User: The target is a DUF3305 domain-containing protein from Pseudomonas, and the binder is a nanobody.

Target sequence: MKKLEFELQPLRVPSDWTITINNLYEIELTPETAHWFSSSVLLGGARQSTGYCFDSRVEPEGDPKGEFVVEFLTIKYDRKGEPIGDSAKTLEIFRTTCKKKYIEKIEQYMREN

Starting binder: EVQLVESGGGLVQPGGSLTLSCAASGSSISTAYMAWYRQAPGKKRELVAGITFYGRTSYMDSVKGRFTISRDNAKNSVYLQMNSLRAEDTAVYYCTAVVPYAGTGETEDYWGQGTLVTVSS

Predicted structure:
Amino acid sequence: MKKLEFELQPLRVPSDWTITINNLYEIELTPETAHWFSSSVLLGGARQSTGYCFDSRVEPEGDPKGEFVVEFLTIKYDRKGEPIGDSAKTLEIFRTTCKKKYIEKIEQYMREN
Amino acid sequence: EVQLVESGGGLVQPGGSLTLSCAASGSSISTAYMAWYRQAPGKKRELVAGITFYGRTSYMDSVKGRFTISRDNAKNSVYLQMNSLRAEDTAVYYCTAVVPYAGTGETEDYWGQGTLVTVSS
């Protein structure tokens, strides 16, 4: 058992996507749970074969009235498969106060890209 | 797996500066999300700063403009430059690495033993 009191949020992740960071738990954003949403990256993922990736957070960090913010972007990799610093290019920034829409948008992005 | 060793902590006066270092061994951290957490006695652990594998950084509000996280993948290391230190920055600082499991949505977290920063006159 991990040291955490809650389970991670179930996600539909296609087989060639990697979740690069996961601080998203199966809880709602409320005043009582807000500190669980204070991570500077809440959920992030990458598909190396295409260069598509995303990261997300709540803004303001840990605010029970905050927005889920997702940045969808591309990065480039070198011949050794290492990510190239400063290659990131933003495709879209998506904002919502609804956790369900936030998850659905991310899952749709992974499915389509 | 990955082992993380922090260094650079110590006693510093308010307004001073410190650089924390985190040396990783066992595996490359070039694809990992790296972060610094801190925990003061009697308080909950809090995320201070993070850096994605592609170099984007983020910070808790109280340290923005004062702290800078950076990574040097060639040295398999992560750094936290702390400037304009305040008494409330006193804590044990932990380096963390988040390594993903492909296709599952699960990750594996690695933690160092911590380095103590004390800001006191």

Where do they meet?

Advisor: The site spans target strands carrying T20, I21, D55, E71, L73 and I75, plus nearby loops. Numbering is sequential along each chain, not by an antibody scheme. All structures and binding outcomes here are computed predictions, not measurements.

User: Is S30→Y with Y33→I expected to increase the binder's affinity?

Advisor: No, a decrease is expected. In CDR1, S30 hydrogen-bonds to target E82, while Y33 rests against target I21 and V41 and hydrogen-bonds to S40. The variant has no reliable pose, so the cause is uncertain. The starting design remains the incumbent, the best so far, on which each step builds.

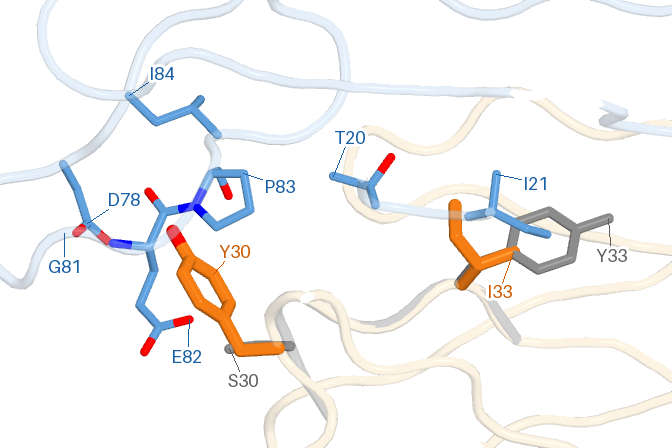
S30→Y and Y33→I overlaid on the earlier pose, with old side chains gray, new ones orange and target residues, including I21 and E82, blue. Here and below, any dashes link polar atoms that lie close in one sampled model; the text counts only contacts that most of the models share.

User: Is binding gained or reduced with R56→V and E106→I?

Advisor: Reduced, by prediction. R56 in CDR2 forms a salt bridge with target E71, whereas E106 in CDR3 only grazes target L8. The new contacts are uncertain, but valine cannot keep that bridge.

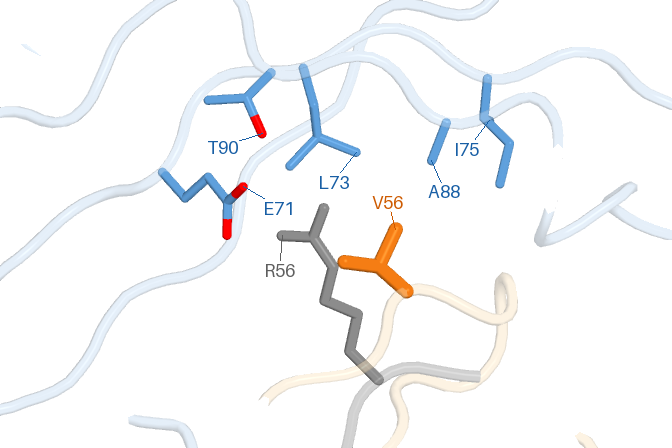
R56→V near target E71 and L73.

User: Does G105→L with D109→N give the target a stronger partner than the incumbent?

Advisor: Yes, a much stronger one is predicted. CDR3 position 105 keeps its backbone hydrogen bond to target N22, and leucine adds packing against target P10 and L11. Binder position 109 makes no lasting contact either way, so the nonpolar packing is a plausible explanation, though neither replacement is isolated. Both carry forward.

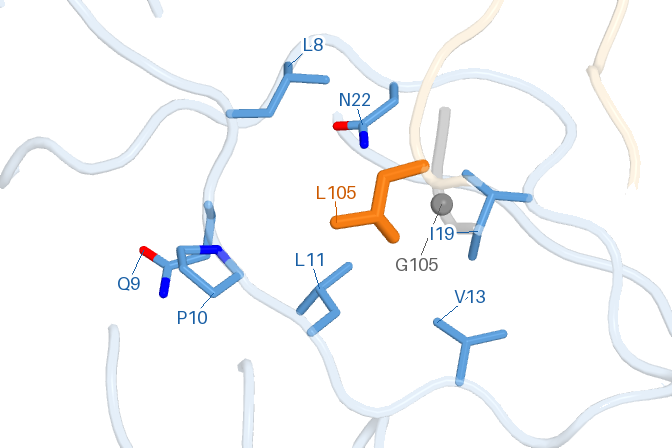
G105→L near target P10, L11 and N22.

User: Do T104→S and T107→S improve binding?

Advisor: No, predicted binding worsens. Binder position 104 skims target I19 either way, but S107 loses threonine's contact with target I21, and binder L105 leaves target P10. Threonine's extra methyl group may help seat CDR3.

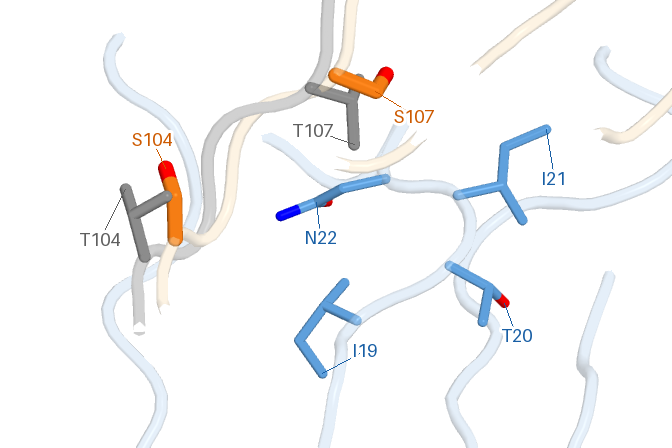
T104→S and T107→S near target I19 and I21.

User: Imagine the incumbent with only R56→L and V98→K changed. How would affinity compare?

Advisor: Much lower affinity is predicted, with no dependable pose. Leucine cannot form the bridge to target E71, and lysine puts a charge where CDR3's V98 meets the target's nonpolar I21. Either could hurt.

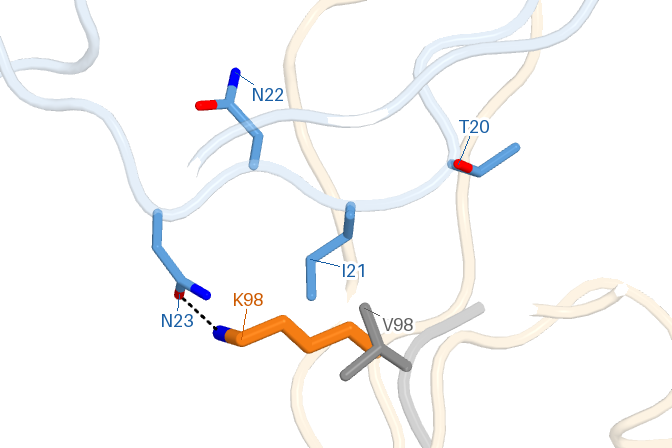
V98→K near target T20 and I21.

User: Are F53→V and T104→L expected to raise affinity?

Advisor: No, a drop is expected. F53 in CDR2 nestles among target T20, A46, I75 and P83, while valine scarcely reaches P83, probably leaving that patch underfilled. Binder L104, like threonine, only brushes target I19.

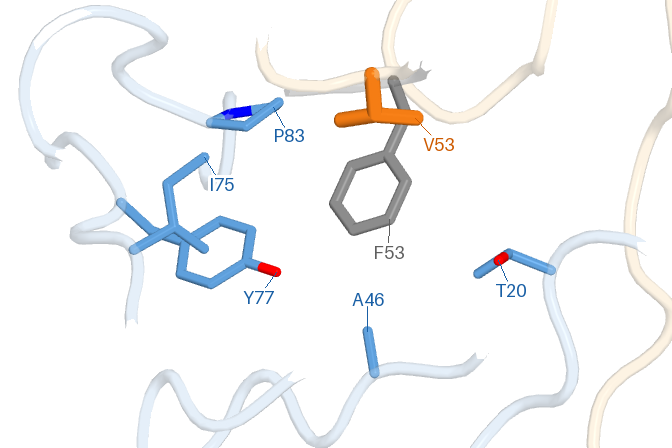
F53→V near target T20, I75 and P83.

User: Is binding gained or reduced with P100→Q and L105→G?

Advisor: Greatly reduced, in the model. CDR3's P100 lies against target T18 and T20, and L105 against target P10 and L11. The variant cannot be placed reliably, but losing proline's rigidity and leucine's side chain may loosen the loop.

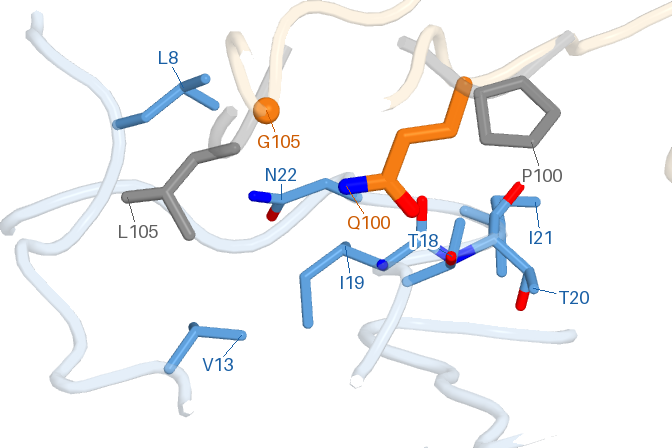
P100→Q and L105→G overlaid on the earlier pose, near target T18, T20 and N22.

User: Would Y33→H with T104→W make a stronger partner?

Advisor: No, a weaker one is predicted. Histidine keeps target I21 but loses S40 and V41, and tryptophan hardly meets target I19 despite its size. The pose shifts, and binder S58 loses its hydrogen bond to target S40, as does L105 its packing against target P10.

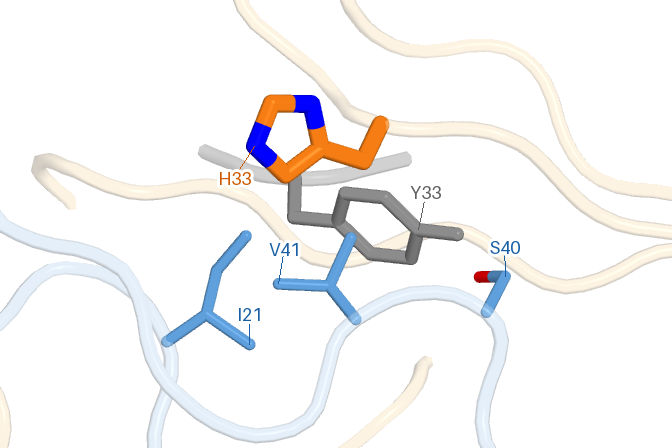
Y33→H near target I21, S40 and V41.

User: Do Y54→N and T107→N improve binding?

Advisor: No, computed binding is far worse. CDR2's Y54 hydrogen-bonds to target D55 and covers L73 and I75, while binder T107 contacts target I21. No trustworthy pose emerges, but polar asparagines probably suit those hydrophobic side chains poorly.

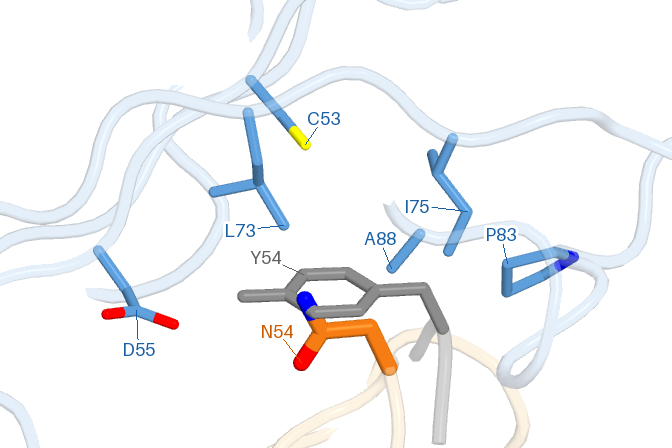
Y54→N near target D55, L73 and I75.

User: Suppose only T31→S and E106→R are made. How would affinity compare?

Advisor: Higher affinity is predicted, and both replacements join the incumbent. Their own contacts don't explain it: binder position 31 still has no steady partner, and 106 still grazes target L8. Elsewhere, binder Y33 trades its hydrogen bond with target S40 for bonds to T20 and D55, and packs against T20. Binder S58 loses its bond to target S40, and F53 its contact with target A46.

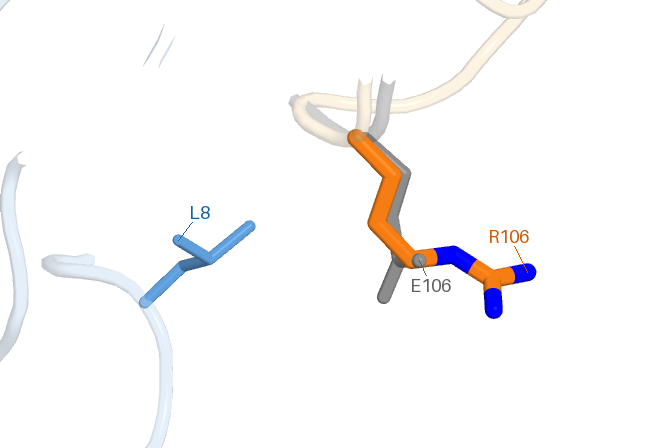
E106→R near target L8.

User: Should F53→R with L105→M increase affinity?

Advisor: No, a large decrease is expected, and the pose is unresolved. Arginine brings charge to the mostly nonpolar patch of target T20, I75 and P83. Flexible methionine may also fit target L11 less well than leucine does.

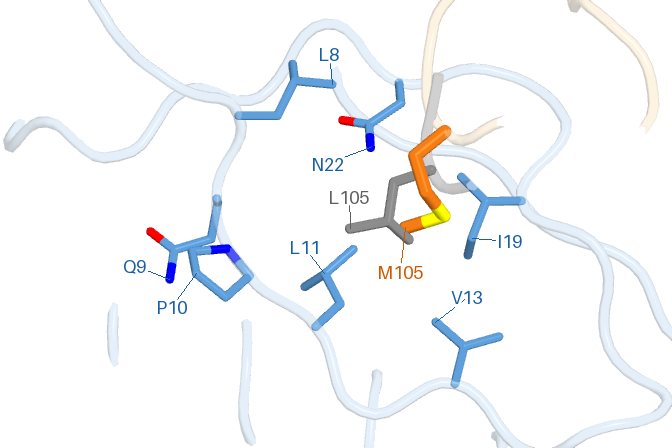
L105→M near target P10, L11 and N22.

User: Is binding gained or reduced with F53→E and P100→Q?

Advisor: Sharply reduced, by prediction. Polar side chains replace the rings that meet target I75 and P83 on one hand and T18 on the other, with T20 shared. Lost packing is plausible, though the new contacts are unknown.

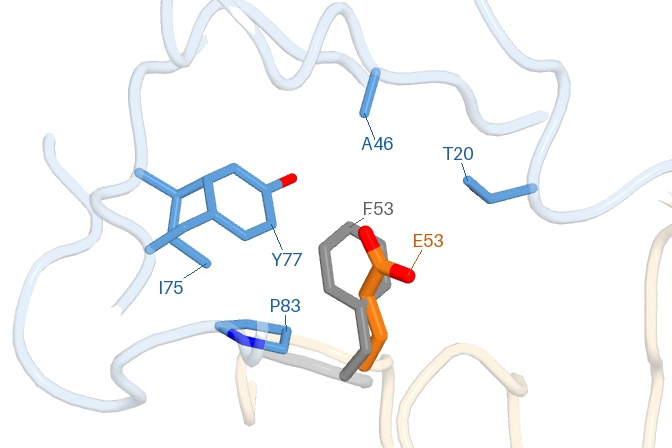
F53→E near target T20, I75 and P83.

User: Does the target get a stronger partner from F53→D and T107→I?

Advisor: No, a far weaker one is predicted. Short, charged aspartate seems a poor substitute for phenylalanine against target I75 and P83. Without a credible pose, it is unclear whether binder I107 keeps threonine's contact with target I21.

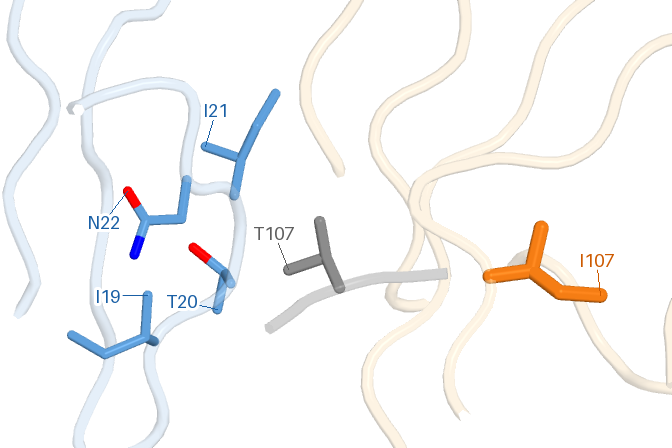
T107→I overlaid on the earlier pose, near target I21 and N22.

User: Do Y33→W and F53→A improve binding?

Advisor: No, modelled binding is much worse, with no settled pose. Tryptophan may crowd tyrosine's place among target T20, I21, V41 and D55, while alanine removes the ring facing target I75 and P83.

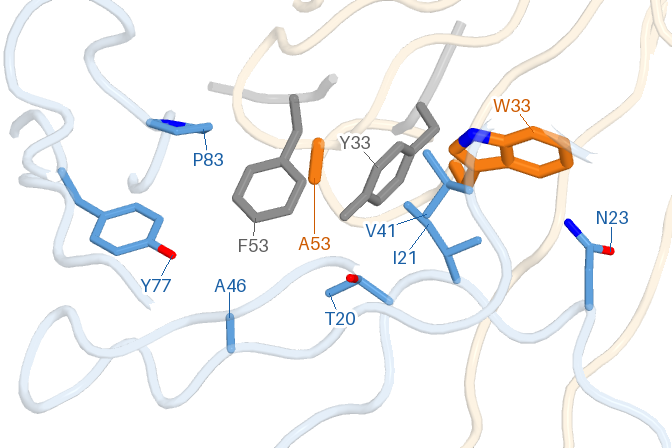
Y33→W and F53→A near target T20, I21, V41 and P83.

User: Picture the incumbent with A32→N and S58→F. How would affinity compare?

Advisor: It is predicted to be higher. CDR2's S58 only brushes target S40, whereas phenylalanine lies against S40 and V41, plausibly burying more surface. Binder position 32 has no stable contact before or after, though an indirect effect is possible. Binder T107 gains a hydrogen bond to the backbone of target N22, and Y33 loses its bond to target T20. Both replacements are kept.

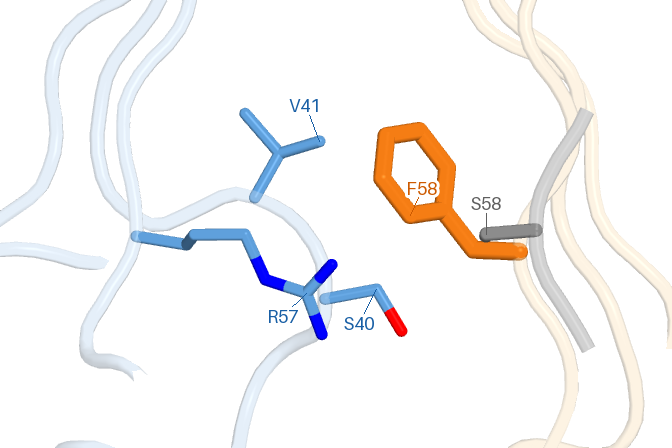
S58→F near target S40, V41 and R57.

User: Are Y54→D and F58→S expected to increase affinity?

Advisor: No, a steep fall is expected. Binder Y54 contacts target D55, L73, I75 and A88, and F58 covers target S40 and V41. Both rings go, and aspartate might repel target D55, although the variant's placement is uncertain.

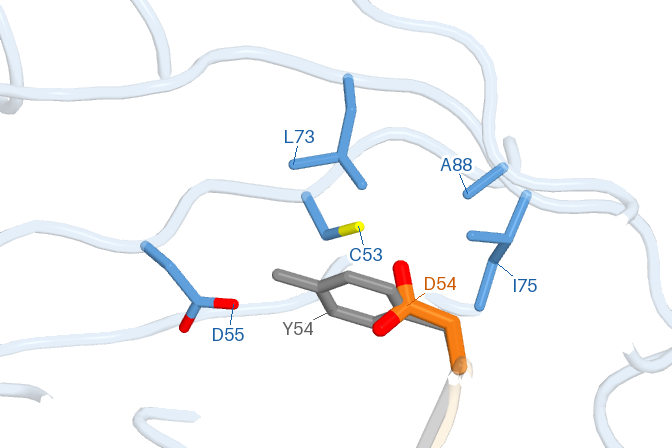
Y54→D overlaid on the earlier pose, near target D55, L73 and I75.

User: Is binding gained or reduced with S30→T and V98→Y?

Advisor: Reduced, in the prediction. The two positions still pack against target E82 and I21, respectively. Framework L47 gains contact with target S40, but binder T107 loses its bond to target N22, perhaps because the bulkier tyrosine nudges CDR3.

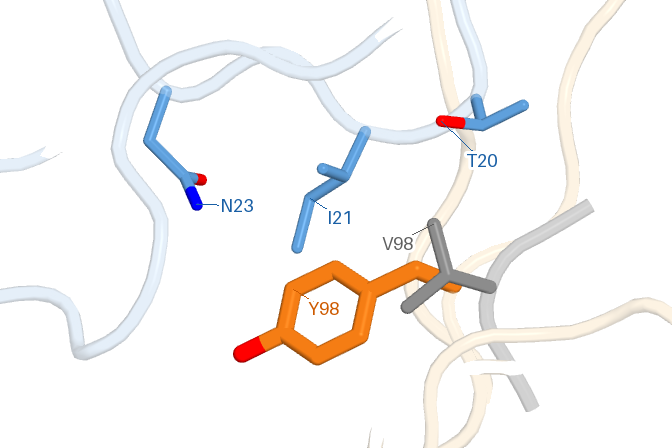
V98→Y near target T20, I21 and N23.

User: Would S30→D with Y54→L give a stronger partner?

Advisor: No, a much weaker one is predicted. Aspartate still touches target E82, now bringing like charges together. Leucine keeps target L73 and I75 but loses A88 and the hydrogen bond to D55. Binder T107's bond to target N22 also goes. Repulsion and lost bonding may both contribute.

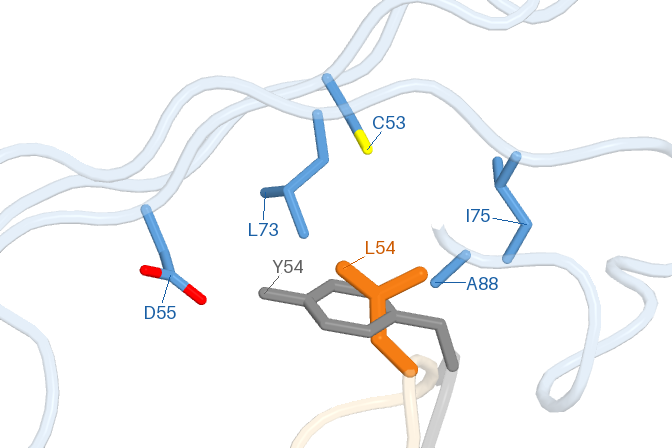
Y54→L near target D55, L73, I75 and A88.

User: Do T52→V and Y54→G improve binding?

Advisor: No, predicted binding is far worse. Binder position 52 stays marginal near target D55, now also brushing V41, while glycine gives up tyrosine's packing and hydrogen bond. The pose shifts: binder R56 switches from target E71 to D55, close to the target's like-charged R57. Binder F53 gains target Y77, but CDR3 loses packing against target P10 and T107's bond to target N22.

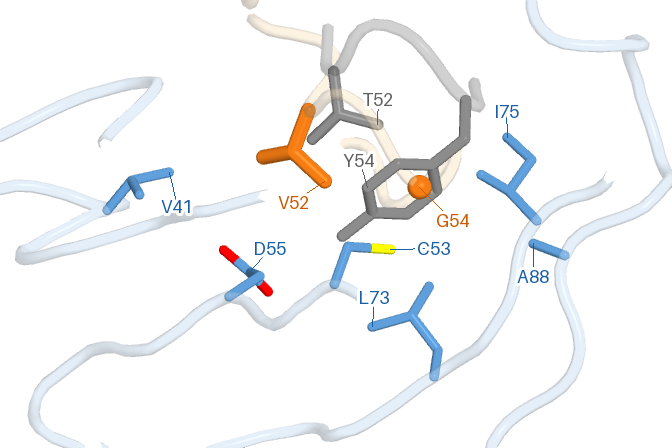
T52→V and Y54→G near target V41, D55 and L73.

User: Which design is best overall?

Advisor: The incumbent carrying T31→S, A32→N, S58→F, G105→L, E106→R and D109→N. It is predicted to bind far better than the start, with a confidently modelled interface.

Its sequence: EVQLVESGGGLVQPGGSLTLSCAASGSSISSNYMAWYRQAPGKKRELVAGITFYGRTFYMDSVKGRFTISRDNAKNSVYLQMNSLRAEDTAVYYCTAVVPYAGTLRTENYWGQGTLVTVSS

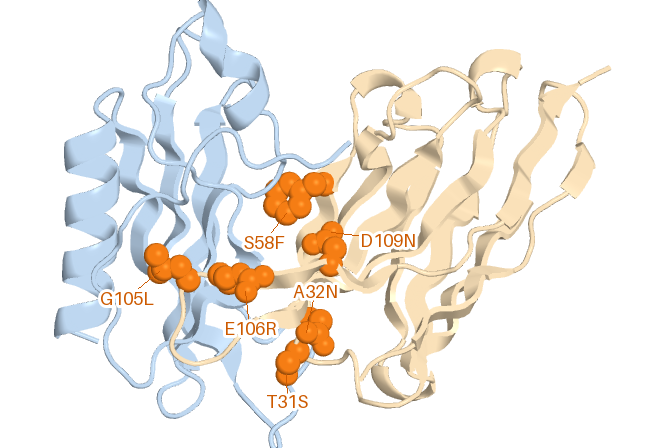
The final complex, with the target pale blue, the binder pale orange and side chains that differ from the start as orange spheres.

User: What does this target want from a binder?

Advisor: The predictions favor an aromatic CDR2: F53 against target T20, I75 and P83, F58 against target S40 and V41, and Y54 covering target L73, I75 and A88 while hydrogen-bonding to D55. Beside them, positively charged R56 pairs with target E71.

They also favor surrounding target I21 with the binder's aromatic Y33 and compact V98 and T107. In CDR3, P100 rests on target T18, nonpolar L105 reaches target P10 and L11, and both L105's backbone and T107 hydrogen-bond to target N22.

They disfavor small or charged residues at binder positions 53 and 54, an acid facing target E82, lysine or tyrosine at binder position 98, and losing the salt bridge. Extra bulk at binder position 104 adds no firm contact. Because the replacements come in pairs, each single-position preference remains an inference.